Client: How does a nanobody grip a β-sheet face where greasy phenylalanine and methionine side chains lie beside charged arginines? My target is a Gnk2-homologous domain-containing protein from Arabis nemorensis.

Target: MIDYENTFSMQNPNNVSEDTKSFNKKAMDFLHKLVLKALIPDGIYVVDYAAGEERLGENKLYAMVQCAKITGKCKACLESAIKELSKCCGGKQGARVVLGISCNLRYELYPFLSK

Starting nanobody: EVQLQASGGGLVQAGGSLRLSCAASGSTSRYNVRAWYRQSPGKERELVAKSEGGLTAYADSVKGRFTISNDAAKNTVDLQMNSLKPEDTAVYYCNAQALIGPFGFGIGESVWGQGTQVTVSS

Predicted complex (target, then binder):
């Protein structure tokens, strides 16, 4: 079950300095890779989660995806979040897409995970 | 426990400005998303703005006029309201929300502050 009723997105108001088409493609490709990584069984049964970084020119893209396993359709949820990201937040230096308590994703051009 | 204290409401003429402030206290570390909502009489509560770090979202009706800002050091979230219209008259509520975390869940839990009245006269 996917919780679309509490869906929102947020964005960094600043645009990336590189070509937005190229940036968006690289970011979307990386997020799709993280979705696949998050679905690999790892013994953690409450959340599907992946995070990583990828160099984009002079900057690094830092990203995470996560989904409550109780959602039951985490690949579909995270793919929907990526689709919403392309509508709301293309070319921005950072964004968060939240689909209720089911799944969310975030990217930034700086490390934002405090661990 | 988490507590939110909203302040800064009042009466202002159309075209004027107000700044609302929301101070958070207690165990706030997993409440990463801060927001302002508003409610006019007879209407449902509606989102005005959300913030997480430097990420923001705004209702269409306030874009370009309102600015949400987050101060992690003071644990406050402010709403700068410019070019106010009578339609902005409402009780404004601040909100903090926990999200799913990388090592467990925030369960979508929300905390609400007490409202602060904003009245915009023509």
């Amino acid at each position: 079950m996917i919780d679309y009723e509490n869906t929102f997105s947020m964005q960094n108001p600043n645009n990336v300095s590189e070509d937005t088409k190229s940036f968006n493609k690289k970011a979307m490709d990386f997020l799709h890779k993280l979705v696949l990584k998050a679905l690999i069984p790892d013994g953690i049964y409450v959340v599907d989660y992946a995070a990583g970084e990828e160099r984009l020119g002079e900057n690094k893209l830092y990203a995470m995806v996560q989904c409550a396993k109780i959602t039951g359709k985490c690949k579909a949820c995270l793919e929907s979040a990526i689709k919403e990201l392309s509508k709301c937040c293309g070319g921005k230096q950072g964004a968060r897409v939240v689909l209720g308590i089911s799944c969310n994703l975030r990217y930034e051009l700086y490390p934002f995970l405090s661990k | 426990e988490v507590q939110l204290q909203a302040s800064g409401g009042g009466l202002v003429q159309a075209g004027g400005s107000l700044r609302l402030s929301c101070a958070a206290s207690g165990s706030t570390s997993r409440y990463n998303v801060r927001a302002w909502y508003r409610q006019s009489p007879g209407k449902e509560r509606e989102l005005v703005a959300k913030s997480e770090g430097g990420l923001t979202a705004y209702a269409d009706s306030v874009k370009g006029r309102f600015t949400i800002s987050n101060d992690a050091a003071k644990n406050t979230v402010d709403l700068q309201m410019n070019s106010l219209k009578p339609e902005d008259t409402a009780v404004y509520y601040c909100n903090a929300q926990a999200l799913i975390g990388p090592f467990g869940f925030g369960i979508g839990e929300s905390v609400w502050g007490q409202g602060t009245q904003v009245t915009v006269s023509s």

Consultant: It has to cover nonpolar surface while leaving charges paired or wet. In the starting model, binder Val33 and Lys50 cover target Phe8 and Met10, while binder Glu52 forms salt bridges with target Arg96 and Arg106. Numbering is sequential along each chain. Every structure and outcome here is computed, with no laboratory measurement.

Client: Do the binder substitutions leucine 55 to glutamate and proline 102 to asparagine make the association less stable?

Consultant: Yes, it is predicted to be much less stable. In CDR2, Leu55 nestles among target Met10, Gln11, Asn12, Gly94, Ala95, Arg96, Arg106 and Glu108. In CDR3, Pro102 meets target Tyr49. The variant has no reliable placement. Burying a charge at 55 may be costly, though either substitution could contribute.

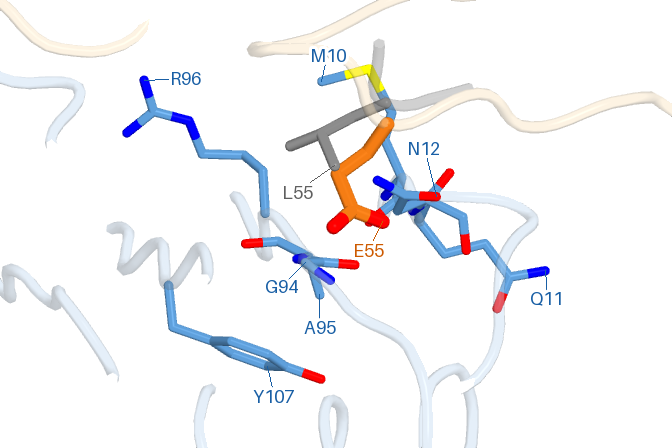
Leucine 55 to glutamate on the parent's pose, old side chain gray and new orange, with target residues including Met10 and Arg96 in blue. These views use one predicted model apiece and draw its polar contacts as dashes; the text follows the consensus of the predictions, so the two can differ.

Client: If the starting design acquires serine 51 to leucine, which way does binding move?

Consultant: Sharply downward, the prediction says. Ser51 only grazes target Met10, yet with leucine no dependable complex emerges. A larger side chain may disturb the base of CDR2.

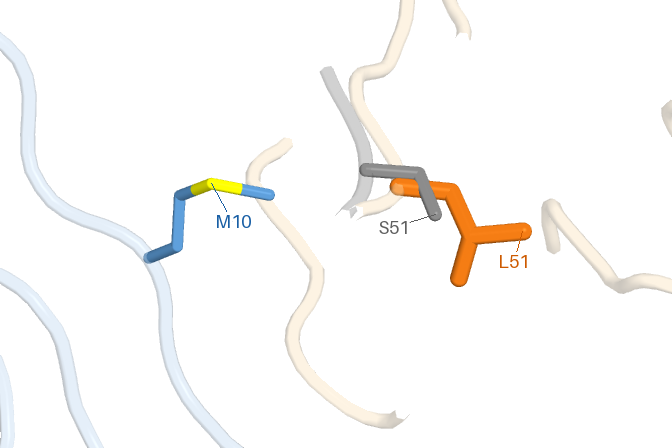
Serine 51 to leucine, with target Met10.

Client: How would you classify glycine 54 to proline: stronger binder, weaker binder or no change?

Consultant: Stronger, as modelled. Gly54 brushes target Gln11, Asn12 and Pro13, whereas proline rests against target Tyr110. Its ring offers nonpolar surface and may also steady the CDR2 turn. This design becomes the parent for the next round.

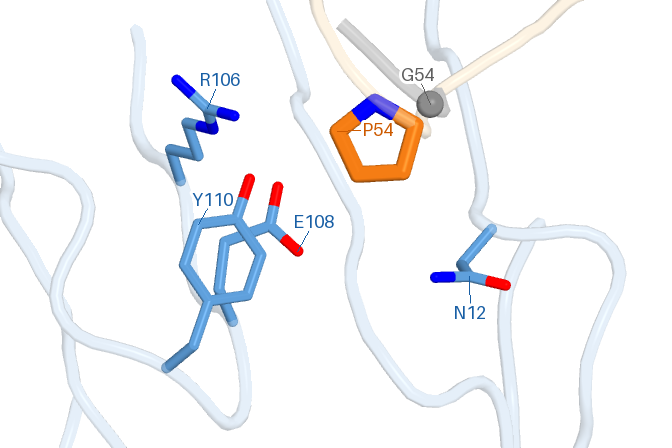
Glycine 54 to proline, with target Asn12, Arg106, Glu108 and Tyr110.

Client: Would proline 54 to isoleucine, threonine 56 to glutamate, leucine 99 to glycine and isoleucine 107 to valine hurt binding?

Consultant: Yes, they are predicted to hurt badly. Ile54 still reaches target Tyr110, Glu56 keeps a backbone hydrogen bond to target Gln11, and Val107 stays on target Ile101. But Gly99 gives up leucine's packing against target Arg96 and Val98, and the binder shifts, taking Val33 off the target. That lost cover is a plausible cause.

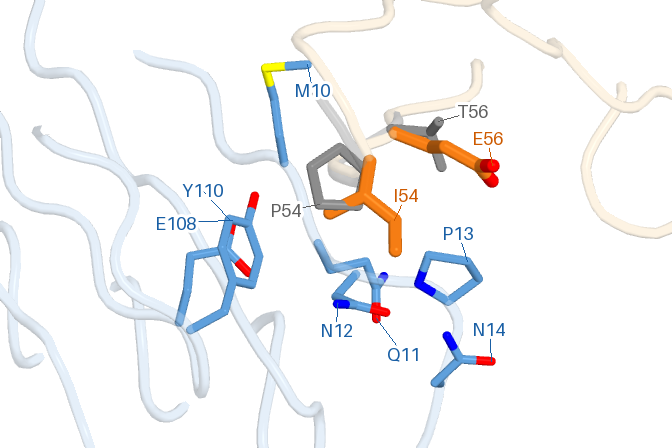
Proline 54 to isoleucine and threonine 56 to glutamate, with target residues including Gln11, Pro13 and Tyr110.

Client: Is binding better or worse after serine 51 to phenylalanine, leucine 99 to phenylalanine, proline 102 to tyrosine and phenylalanine 105 to leucine?

Consultant: Much worse, by prediction. Phe99 keeps leucine's partners, Tyr102 gains target Val46, and Leu105 gains target Val47, Gln66, Cys67 and Ala68. However, Val33 loses target Phe8 and Met10, and Lys50 also leaves that methionine, which Phe51 only skims. New CDR3 contacts apparently cannot compensate.

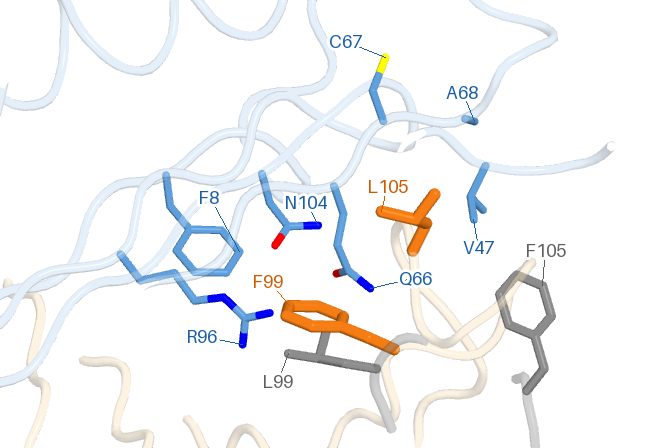
Phenylalanine 105 to leucine and leucine 99 to phenylalanine, with the parent laid onto the new pose, near target Val47, Gln66 and Arg96.

Client: Do asparagine 32 to aspartate and isoleucine 107 to glutamate raise, lower or preserve binding?

Consultant: They lower predicted binding greatly. Position 32 loses a faint touch on target Arg96, and position 107 leaves target Ile101, a nonpolar partner ill suited to a carboxylate. The binder shifts, and Val33 again loses its contacts.

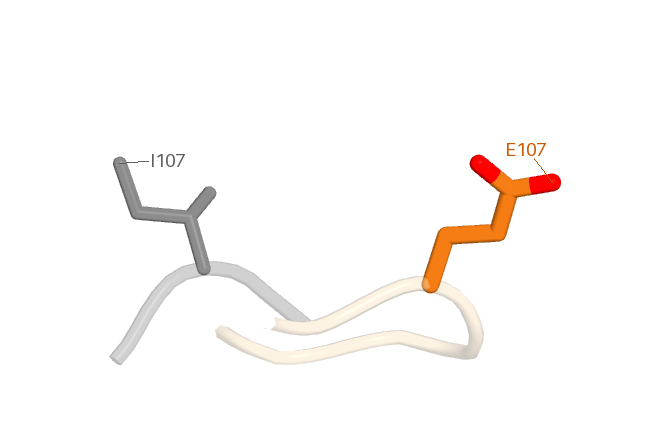
Isoleucine 107 to glutamate, with the parent laid onto the new pose and no target residue near enough to draw.

Client: Do lysine 50 to proline, leucine 55 to asparagine, alanine 57 to methionine and glycine 101 to serine destabilize the association?

Consultant: Yes, severely in the prediction, which finds no convincing arrangement. The parent's Lys50, Leu55 and Ala57 all lie against target Met10, while Gly101 hardly meets target Gln66. Three of the methionine's partners change at once, and proline may also distort the binder's strand.

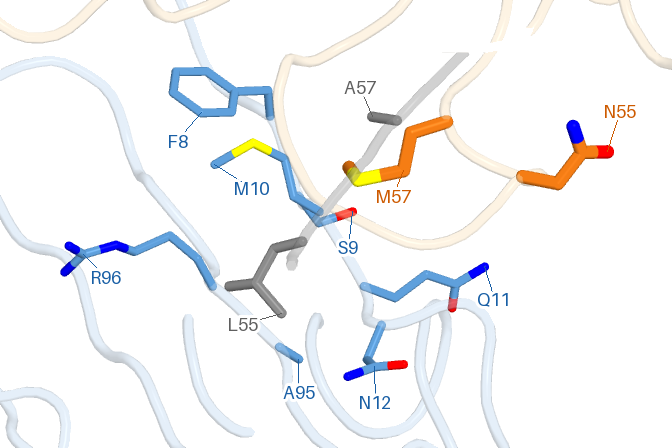
Leucine 55 to asparagine and alanine 57 to methionine on the parent's pose, with target residues including Phe8, Met10 and Gln11.

Client: Suppose the parent takes valine 33 to glycine. Where does binding go?

Consultant: It is expected to fall steeply. Glycine has no side chain to cover target Phe8 and Met10, the binder moves, and its Leu99 loses target Arg96. This lone substitution suggests that the small hydrophobic contact from CDR1 helps seat the whole interface.

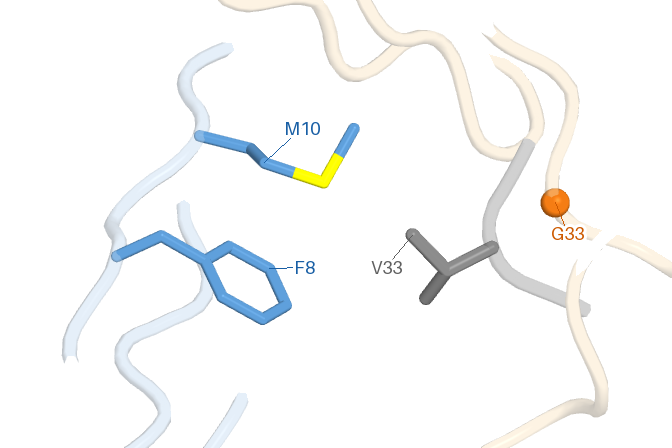
Valine 33 to glycine, with target Phe8 and Met10.

Client: Which bin takes glutamine 97 to tyrosine: stronger, weaker or unchanged?

Consultant: Weaker, as computed. Either side chain only brushes target Phe8, but with tyrosine the pose changes and Val33 leaves target Phe8 and Met10. In this parent, the ring seems to disturb existing packing without adding its own.

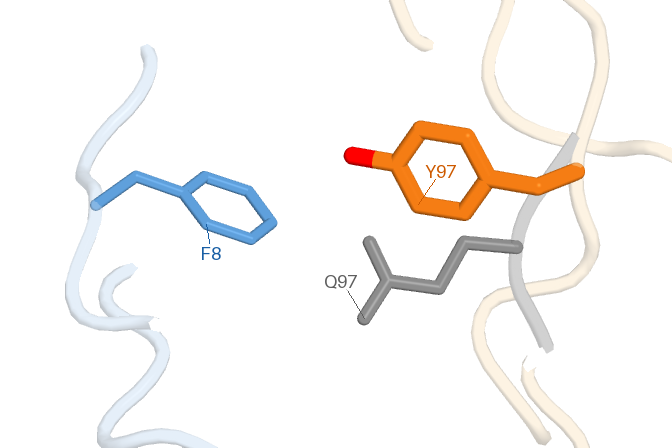
Glutamine 97 to tyrosine, with target Phe8.

Client: Would serine 51 to arginine with leucine 55 to tyrosine harm the binder's hold?

Consultant: Yes, the predicted harm is large, leaving no trustworthy pose. Tyrosine may be too big for leucine's niche beside target Gly94 and Ala95. Yet enlarging Ser51 is already costly with leucine, so arginine could be equally responsible.

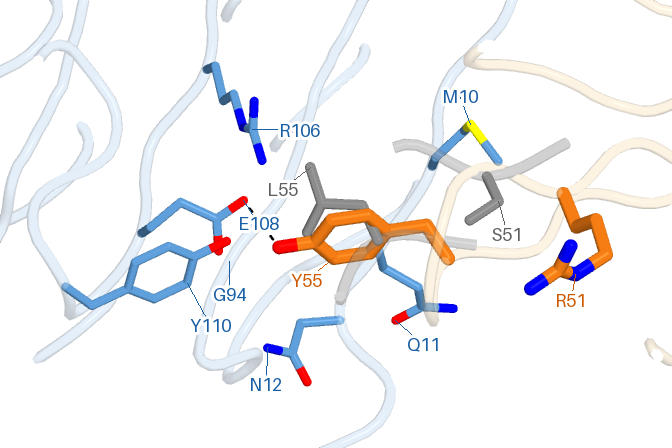
Leucine 55 to tyrosine and serine 51 to arginine, with target residues including Met10, Gly94 and Arg106.

Client: Does it bind better or worse with lysine 50 to tyrosine, glutamate 52 to glutamine, glutamine 97 to serine and leucine 99 to tyrosine?

Consultant: Far worse in the model, with no settled placement. Neutral glutamine cannot reproduce Glu52's salt bridges to target Arg96 and Arg106. The tyrosines might also crowd target Phe8 and Val98, so the cause stays unresolved.

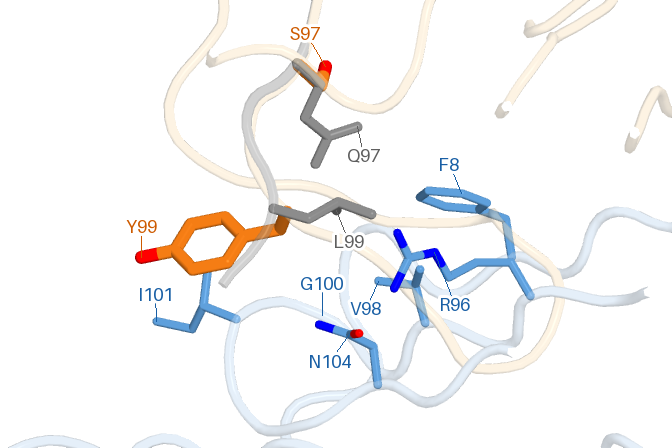
Leucine 99 to tyrosine and glutamine 97 to serine on the parent's pose, with target residues including Phe8, Arg96 and Val98.

Client: Is binding raised, lowered or preserved by valine 33 to tryptophan and lysine 50 to methionine?

Consultant: Lowered, according to the prediction. Both new residues still cover target Phe8 and Met10, but the binder shifts, separating Leu99 from target Arg96 and Ile107 from target Ile101. Extra bulk here may pry CDR3 away.

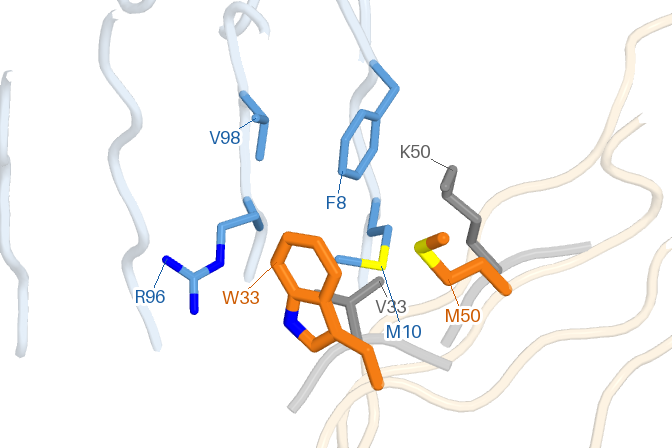
Valine 33 to tryptophan and lysine 50 to methionine, with target Phe8, Met10, Arg96 and Val98.

Client: Do threonine 56 to isoleucine and isoleucine 107 to arginine make the complex less stable?

Consultant: No, it is predicted to be more stable, and both join Pro54 in the parent. Position 56 keeps its bond to target Gln11, which runs backbone to backbone and needs no particular side chain. Arg107 only lightly touches target Ala68 and Ile101, replacing firmer packing on the latter. These contacts do not explain the gain.

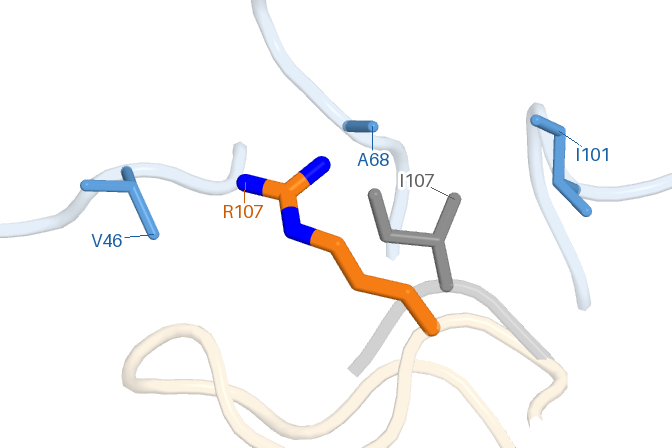
Isoleucine 107 to arginine, with target Val46, Ala68 and Ile101.

Client: If that parent acquires glutamine 97 to tyrosine, alanine 98 to glycine, proline 102 to arginine and glycine 106 to threonine, which way does binding move?

Consultant: Upward, by prediction, and all four carry forward. Arg102 keeps proline's contact with target Tyr49, adding target Tyr45 and a salt bridge to target Asp42. Thr106 gains target Val46. Tyr97 trades a hydrogen bond to the backbone of target Glu5 for packing on target Phe8, and the backbone of binder Ile100 gains a bond to target Asn104.

Tyr97 alone is unfavorable in the earlier parent, so context may matter. Gly98 makes no lasting contact but might let the loop rearrange. No single substitution can take the credit.

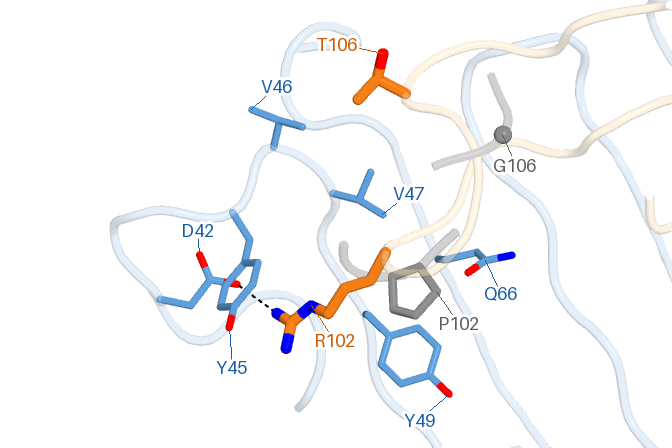
Proline 102 to arginine and glycine 106 to threonine, with target residues including Asp42, Tyr45, Val46 and Tyr49.

Client: Stronger, weaker or unchanged with leucine 55 to glutamine and serine 110 to asparagine?

Consultant: Much weaker as modelled, with no reliable docking. Binder Ser110 has no regular target partner, so suspicion falls on putting a polar amide into Leu55's snug niche.

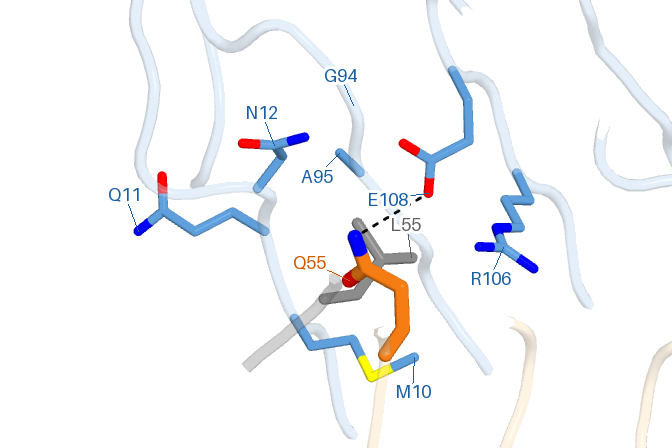
Leucine 55 to glutamine, with target residues including Met10, Gly94, Ala95 and Arg106.

Client: Would binding suffer from glutamate 52 to glycine, leucine 55 to phenylalanine, isoleucine 100 to proline and glycine 101 to lysine?

Consultant: Yes, it is expected to suffer heavily, and no credible pose remains. Gly52 removes the salt bridges, and Phe55 may overfill leucine's space. Pro100 and Lys101 could reshape the backbone that bonds to target Gln66 and Asn104. This round cannot separate those effects.

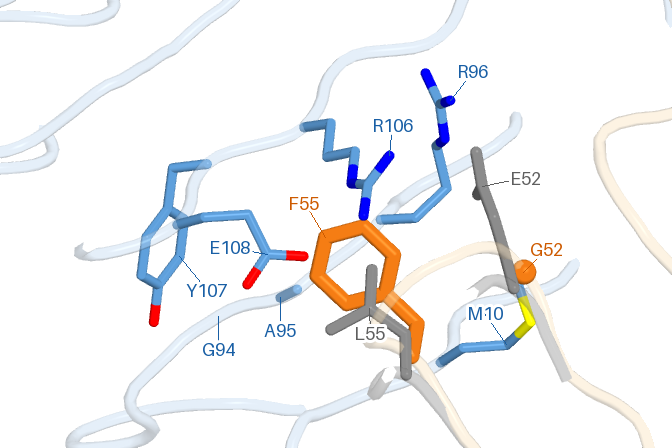
Leucine 55 to phenylalanine and glutamate 52 to glycine on the parent's pose, with target residues including Met10, Arg96 and Arg106.

Client: Do tyrosine 97 to glutamine and isoleucine 100 to aspartate raise, lower or preserve binding?

Consultant: They lower computed binding, so the parent stays. Gln97 merely grazes target Phe8. Asp100 loses isoleucine's packing on target Gln66, Cys67 and Ile101, along with both backbone hydrogen bonds. The binder shifts, and Arg102 loses its salt bridge. A short, charged side chain probably fits poorly at 100, although the missing ring may contribute.

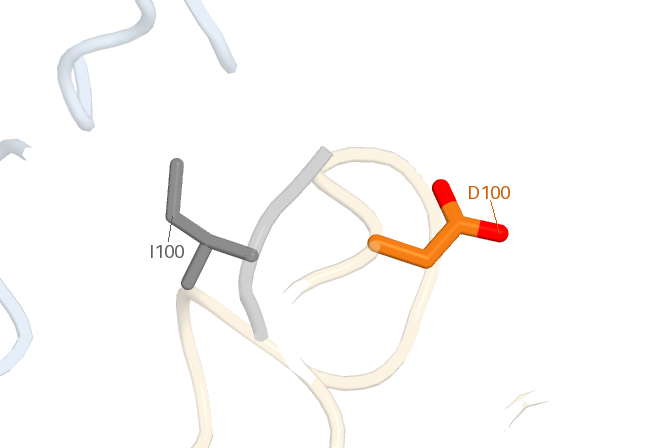
Isoleucine 100 to aspartate, with the parent laid onto the new pose and no target residue near enough to draw.

Client: Which design comes out best overall?

Consultant: The one carrying Pro54, Ile56, Tyr97, Gly98, Arg102, Thr106 and Arg107. It is predicted to bind far better than the start, with a confidently modelled interface.

Its sequence: EVQLQASGGGLVQAGGSLRLSCAASGSTSRYNVRAWYRQSPGKERELVAKSEGPLIAYADSVKGRFTISNDAAKNTVDLQMNSLKPEDTAVYYCNAYGLIGRFGFTRGESVWGQGTQVTVSS

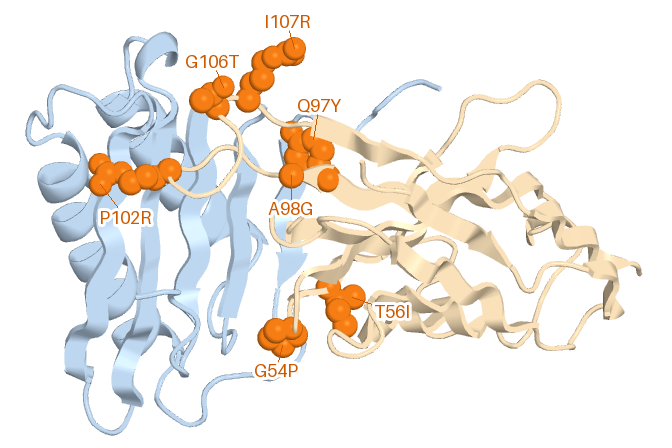
The whole final complex, target pale blue and binder pale orange, with side chains that differ from the start as orange spheres.

Client: What does this target want from a binder?

Consultant: The predictions favor closely fitted cover over target Phe8 and Met10, supplied by binder Val33, Lys50 and Ala57, with an acidic residue at binder 52 facing target Arg96 and Arg106. They favor leucine at 55, where every polar or aromatic replacement tried fares badly, though always alongside other substitutions. Nearby, they prefer Pro54 against target Tyr110 and retain the backbone bond from 56 to target Gln11.

In CDR3, they favor aliphatic Leu99 and Ile100 and, as part of a group, Tyr97 on target Phe8, Arg102 by target Asp42 and Thr106 on target Val46. They argue against enlarging binder Ser51, stripping or overfilling position 33, and probably placing acids at 55, 100 or 107. Extra loop contacts look like a poor trade whenever the binder loses its seat on target Phe8 and Met10.